# Substitutions in a minibinder against a VapC45 PIN-like domain

The target is VapC45 PIN-like domain-containing protein.

Target sequence: MKFFLDENMNYGCLAPLREIYREHEFRHIHDEGMSGEQDIPLFARLREQKYDALLTKDRNQLTDEAERRALFDSGLHWVGHVSKGFQGLKGITMETATVTAGLIYVLEDWRAEPYSYQLKGIPSEIGQRVKVRAVALDGWRRPRRGGLGIA

Starting minibinder sequence: GREEAIREAAEAFLEAARYYLEHGGEDDEVSSQIESMMAIVGMYLRSGLTPAELRRFVDGFIRLLRRIAEEKGVDLSPVIEAAERLDEALRALE

The two are predicted to dock like this:
Amino acid sequence: MKFFLDENMNYGCLAPLREIYREHEFRHIHDEGMSGEQDIPLFARLREQKYDALLTKDRNQLTDEAERRALFDSGLHWVGHVSKGFQGLKGITMETATVTAGLIYVLEDWRAEPYSYQLKGIPSEIGQRVKVRAVALDGWRRPRRGGLGIA
Amino acid sequence: GREEAIREAAEAFLEAARYYLEHGGEDDEVSSQIESMMAIVGMYLRSGLTPAELRRFVDGFIRLLRRIAEEKGVDLSPVIEAAERLDEALRALE
Repeated sequence: MKFFLDENMNYGCLAPLREIYREHEFRHIHDEGMSGEQDIPLFARLREQKYDALLTKDRNQLTDEAERRALFDSGLHWVGHVSKGFQGLKGITMETATVTAGLIYVLEDWRAEPYSYQLKGIPSEIGQRVKVRAVALDGWRRPRRGGLGIA
Repeated sequence: GREEAIREAAEAFLEAARYYLEHGGEDDEVSSQIESMMAIVGMYLRSGLTPAELRRFVDGFIRLLRRIAEEKGVDLSPVIEAAERLDEALRALE
């Protein structure tokens, strides 16, 4: 699969992700020359370049109806993480560890339709590392049986 | 048992990594990657990862640390050797 790291993602996440998930592709917005692009045009470009998911810290892409629709229409899964309580180098470290450790569960749960995956920070409880939600255009969500499993 | 050997190797890695960060870790990128690996190893010690998951991460981080050490001209041998001993302990589980 092909992952796009948004402008708010630490660039230092690329190297560990690429070494650990060698069967997948990771690109950062700064290397792709797309810095400063608005979300809706960006999502359309990501579809054209056949990206499967967006890695980001910006929840507004899910709460804004137009952006959420553009995300769904582009076939992009949304993978976000919470970086509460840490700043500077510590925040960079916790972000890298959270994304690196959490992504395996996103890949194990991967669906054909776009889903939002919210990665929980370390030290989250073992059974609550990722929240899974359907990216619904009309706000309707069908309950899924079972949560995100670690297995 | 084997899990005790893995935990001992994990703790030895954390000690080698802390020593490096305290005495040699001036490059922010190198320090950040070592600290990220420490966080993941710490999650295993708190029962947050399976040995198979830990092995995958350790394997990837060893390759990363070797690459960065060469690119930056820094000696990460004590940290990499500790990580390799942890990888060896993990491989004993298959």

All complexes here are computed models, and every binding outcome is a prediction drawn from them rather than a measurement.

## Trial 1: I40V/R46P

I40V/R46P likely makes the binder neither tighter nor looser than the starting design, which remains the template. In binder helix 2, Ile40 rests against target Ala97 and Thr100, while the shorter valine reaches only Ala97. Pro46 gives up the contact Arg46 makes with target Pro123, and binder Glu53 now leans on target Tyr105. The lost contacts appear either minor or compensated.

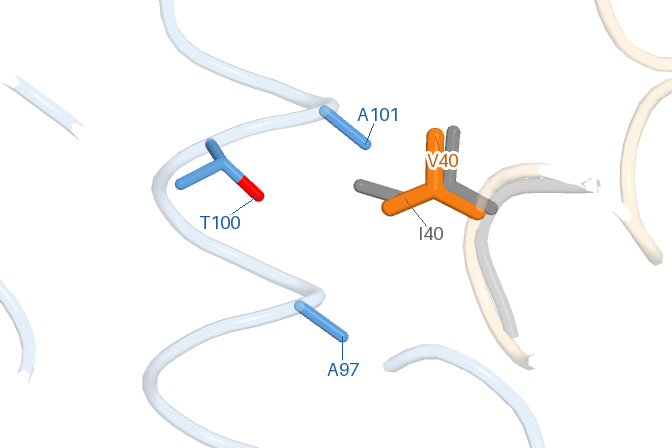
I40V near target Ala97, Thr100 and Ala101, with the old binder laid onto the new pose, the old side chain gray, the new one orange and target residues blue. The close-ups each come from a single predicted structure, whose polar contacts are dashed; only those that persist from model to model count as bonds in the text.

## Trial 2: G60E

For G60E, the predicted outcome is a loss of affinity. Gly60, in binder helix 3, only grazes target Glu19 and Ile20. The variant cannot be placed reliably, so its contacts are unknown, but glutamate may crowd this spot and repel Glu19. The template keeps glycine.

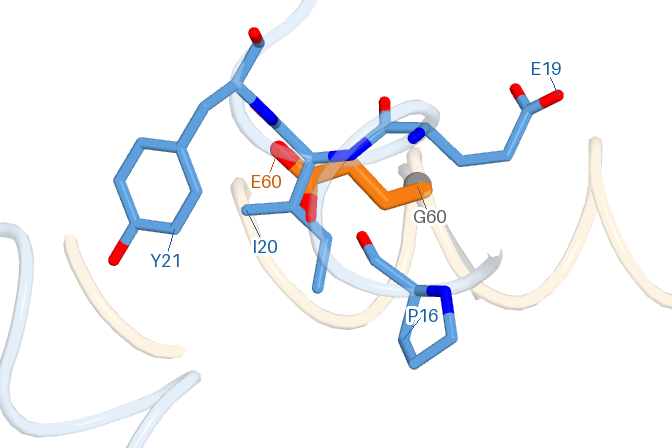
G60E near target Pro16, Glu19, Ile20 and Tyr21, with the variant laid onto the template's pose.

## Trial 3: G48K/F57T

Given G48K/F57T, the variant is expected to fall short of the template in binding. The binder's loop residue Gly48 hardly meets the target, whereas Phe57 in helix 3 covers target Ile20, Thr100 and Ala101. No dependable complex emerges. A small, polar threonine could leave that patch poorly covered, though Lys48 could also be unwelcome near target Arg129. Neither substitution is kept.

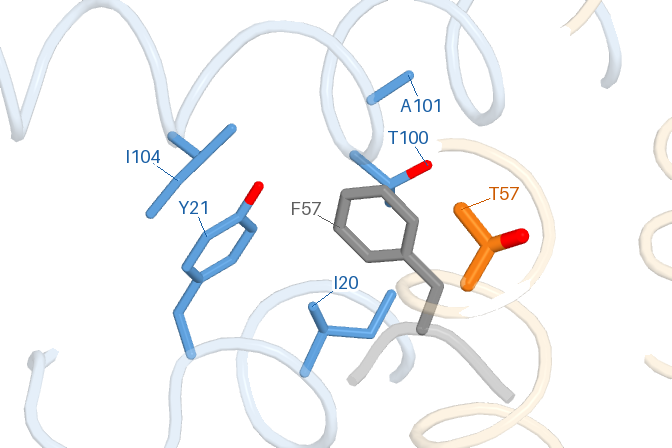
F57T with target Ile20, Tyr21, Thr100, Ala101 and Ile104.

## Trial 4: R56F/F57L

Following R56F/F57L, predicted binding is greatly enhanced. In binder helix 3, Arg56 forms a salt bridge with target Glu23 and a hydrogen bond to the Ile20 backbone. Phe56 gives up both, stays against target Ile20 and Tyr21, and adds Ile104. Leu57 retains the partners of Phe57 and also reaches Ile104, as does binder Glu53.

Broader nonpolar burial plausibly outweighs the lost polar bonds, although neither substitution can be credited alone. The pair enters the template.

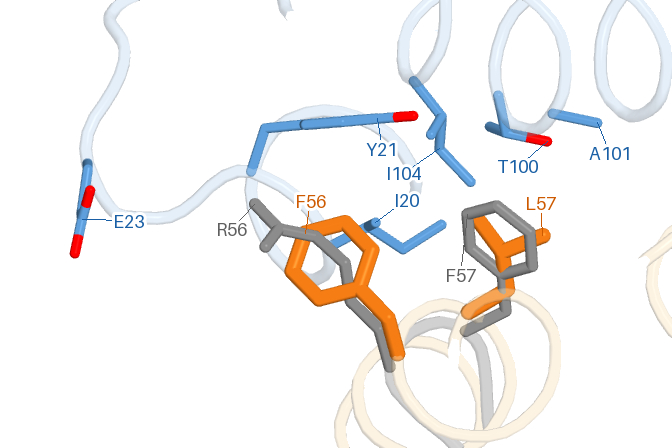
R56F/F57L with target Ile20, Tyr21, Glu23, Thr100, Ala101 and Ile104.

## Trial 5: Q33M/S36N

The modelled effect of Q33M/S36N on binding is strongly detrimental. In binder helix 2, Gln33 hydrogen-bonds to the backbone of target Gly12 and lies against Pro16, while binder Ser36 meets target Thr96. The variant has no reliable placement. Methionine cannot donate that hydrogen bond, and asparagine may be too large for the serine's space, so either could be responsible. The template stands.

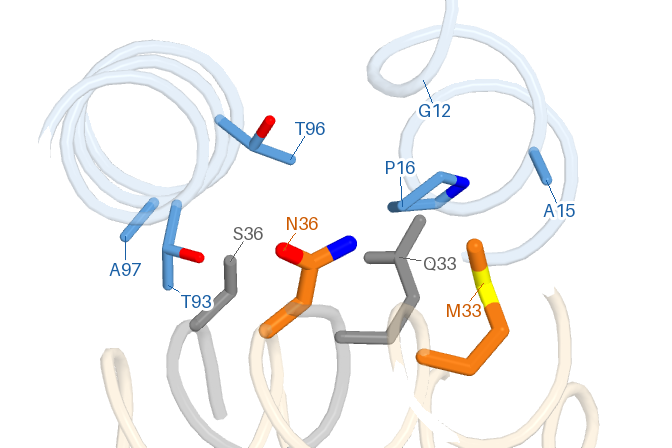
Q33M/S36N with target Gly12, Pro16, Thr93 and Thr96.

## Trial 6: S32L

The S32L mutant looks like an improvement in predicted binding. Ser32, in binder helix 2, only brushes target Leu89, Ile92 and Thr93, whereas Leu32 settles against Ile92. A larger aliphatic side chain probably buries hydrophobic surface that serine leaves uncovered. Leu32 is carried forward.

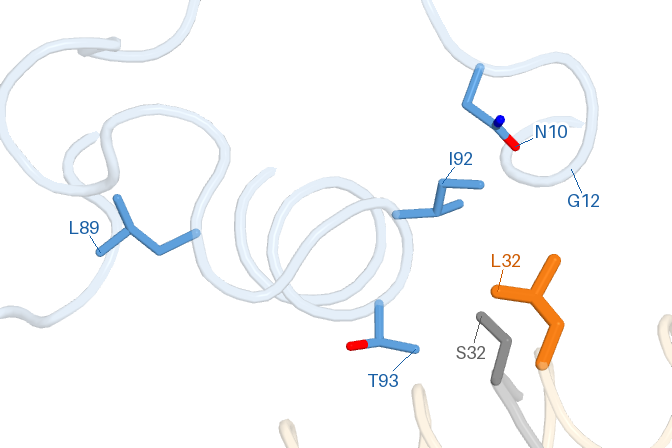
S32L with target Leu89, Ile92 and Thr93.

## Trial 7: F56Y/F61V

F56Y/F61V is predicted to make the binder much looser than the template. In binder helix 3, Phe56 contacts target Ile20, Tyr21 and Ile104, and binder Phe61 covers target Pro16 and Ile20. The variant yields no trustworthy complex. Tyrosine may bring a hydroxyl into nonpolar surroundings, and valine has less reach and suits helices less well, but these effects cannot be separated. Both phenylalanines stay.

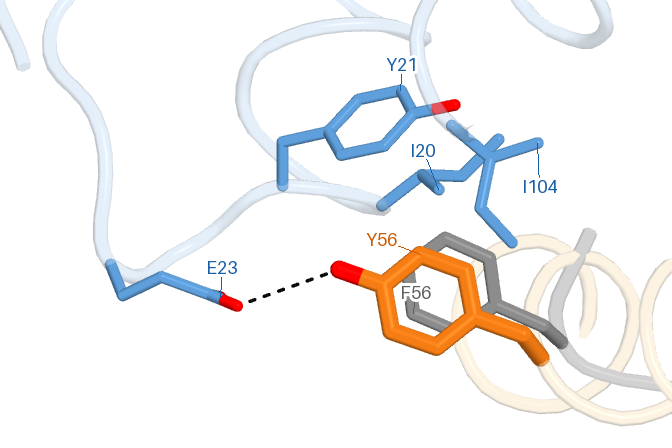
F56Y with target Ile20, Tyr21, Glu23 and Ile104.

## Trial 8: R63Y

For R63Y, the prediction is a large loss of affinity. Arg63, in binder helix 3, holds target Glu19 through a salt bridge and a hydrogen bond to its backbone, and lies along target Arg22 despite their like charges. How the variant sits is uncertain. Tyrosine removes the repulsion but also the salt bridge, which seems to matter more. The template is unchanged.

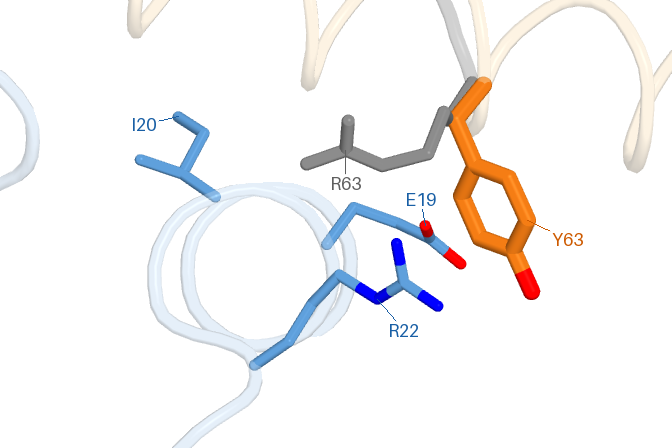
R63Y near target Glu19, Ile20 and Arg22, with the variant laid onto the template's pose.

## Trial 9: F56L/L64F

Given F56L/L64F, binding is expected to fall far short of the template's. In binder helix 3, Leu64 fits against target Ala15, Pro16 and Glu19, where a rigid ring may be too bulky. Leucine at binder position 56 may in turn underfill the space by target Ile20, Tyr21 and Ile104. With no credible model of the complex, both explanations remain open. The pair is dropped.

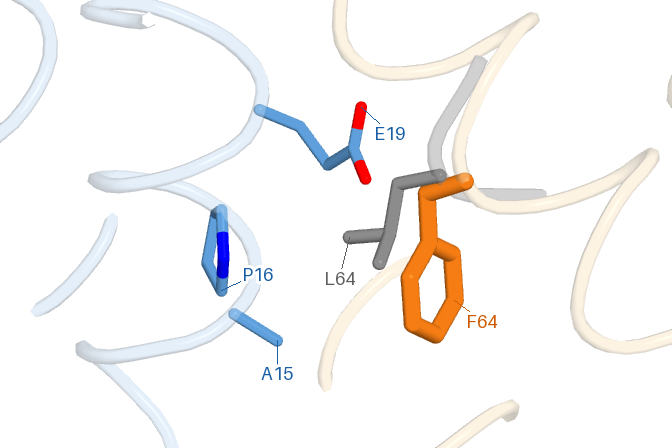
L64F near target Ala15, Pro16 and Glu19, with the variant laid onto the template's pose.

## Trial 10: E35M

The computed effect of E35M on binding is about neutral. Glu35, in binder helix 2, rests on target Thr93. Methionine keeps that contact and extends to target Leu89, so the contacts alone do not explain the lack of a gain. The template retains Glu35.

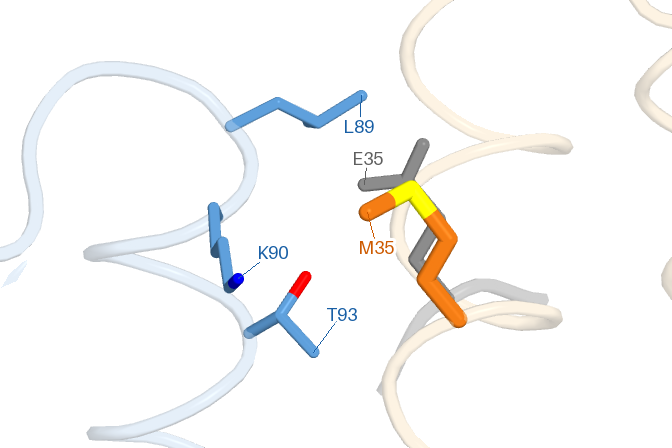
E35M with target Leu89, Lys90 and Thr93.

## Trial 11: I40E

The I40E mutant looks like a large step backward in predicted binding. Like Ile40, Glu40 in binder helix 2 touches target Ala97, and it adds a hydrogen bond to Thr100. However, binder Leu57 loses contact with target Ile104. Stripping water from a carboxylate probably costs more than the new bond repays, which fits the earlier tolerance of nonpolar valine. Ile40 stays.

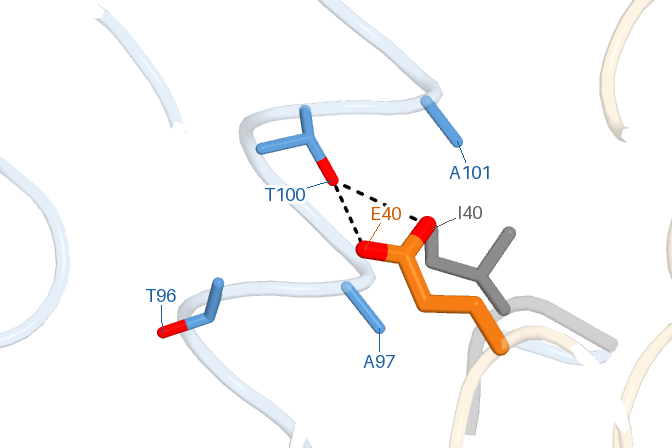
I40E with target Thr96, Ala97, Thr100 and Ala101.

## Trial 12: R63Q

Following R63Q, modelled binding is sharply reduced. Binder Gln63 scarcely reaches target Glu19 and Arg22, and the arginine's salt bridge and hydrogen bond are gone. Together with the tyrosine result, this suggests that the position needs length and positive charge as well as the ability to hydrogen-bond. The template keeps Arg63.

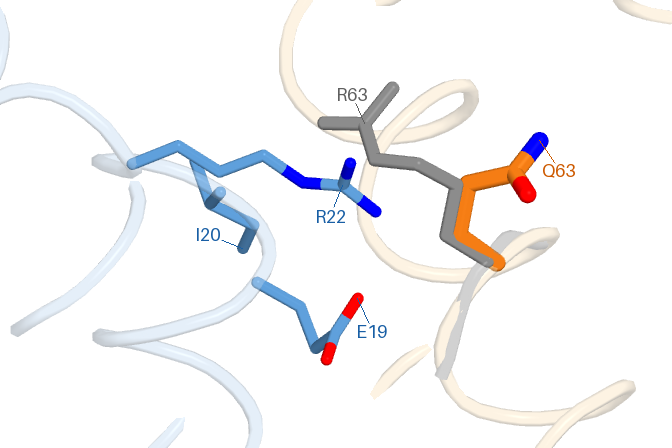
R63Q with target Glu19, Ile20 and Arg22.

## Trial 13: A39H

A39H is predicted to make the binder tighter than the template. Ala39, in binder helix 2, makes only glancing contact with target Thr93, Met94 and Ala97. His39 nestles against these and target Ile122, and hydrogen-bonds to Thr93. Binder Glu35 also gains a hydrogen bond to that threonine. The imidazole ring appears to fill spare room while supplying a polar partner. His39 joins the template.

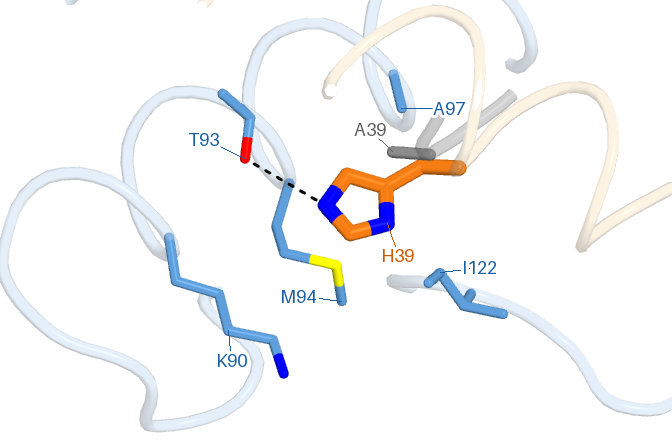
A39H with target Thr93, Met94, Ala97 and Ile122.

## Trial 14: F61H

For F61H, the computed outcome is a loss of affinity. Binder Phe61 lies over target Pro16 and Ile20, which the smaller, more polar histidine only skims. Elsewhere, binder Ser36 gains a hydrogen bond to the backbone of target Ala97, and binder Glu53 contacts and hydrogen-bonds to target Tyr105. These additions apparently do not replace the lost hydrophobic cover, and Phe61 is retained.

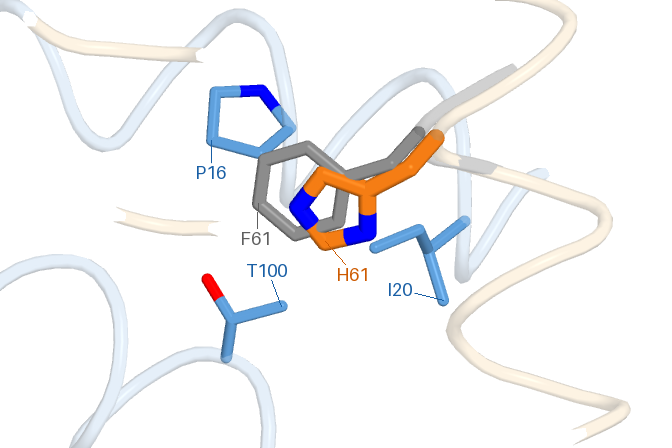
F61H with target Pro16, Ile20 and Thr100.

## Trial 15: M43A

Given M43A, the variant is expected to roughly equal the template in binding. Met43, in binder helix 2, spans target Ala97, Ala101, Ile122 and Pro123, while alanine keeps only Ile122. Binder Glu53 again gains contact and a hydrogen bond with target Tyr105. That may compensate, or the methionine may contribute less than its reach suggests. The template keeps Met43.

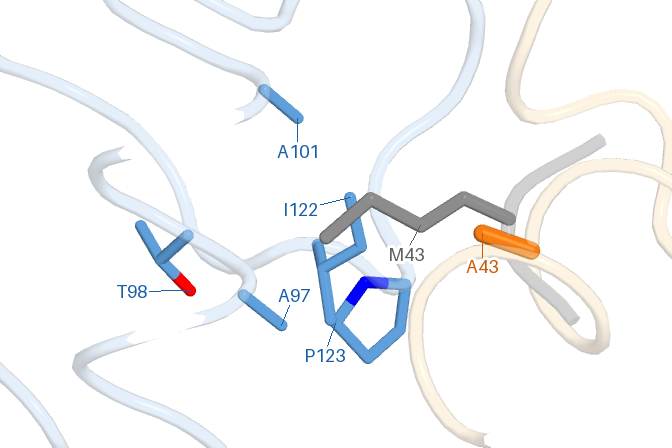
M43A with target Ala97, Ala101, Ile122 and Pro123.

## The final design

The best design is the template from trial 13, carrying S32L/A39H/R56F/F57L. It is predicted to bind far better than the starting design, and its interface is modelled with confidence.

Final sequence: GREEAIREAAEAFLEAARYYLEHGGEDDEVSLQIESMMHIVGMYLRSGLTPAELRFLVDGFIRLLRRIAEEKGVDLSPVIEAAERLDEALRALE

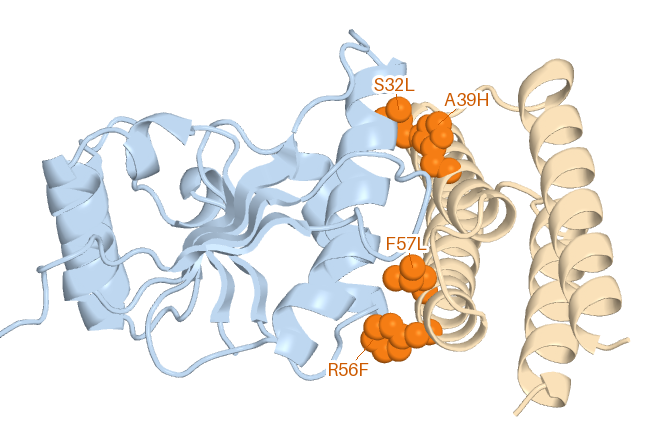
The whole final complex, with the target pale blue, the binder pale orange and the side chains that differ from the start as orange spheres.

## What this target wants from a binder

On binder helix 3, the predictions favor a hydrophobic face over target Pro16, Ile20, Tyr21 and Ile104, built from the Phe56 and Leu57 pair, Phe61 and Leu64. Beside it, they favor a long, positive side chain, Arg63, directed at target Glu19.

On helix 2, they favor filling loosely occupied sites, with Leu32 against target Ile92 and His39 hydrogen-bonded to target Thr93. Binder position 40 suits an aliphatic residue, while position 35 tolerates methionine and position 43 alanine.

The predictions disfavor glutamate at binder position 40 or 60, histidine at 61, and neutral glutamine or tyrosine at 63. They also disfavor G48K/F57T, Q33M/S36N, F56Y/F61V and F56L/L64F, each judged only as a pair. Overall, they favor new hydrogen bonds that come with close packing over those gained at the expense of hydrophobic contact.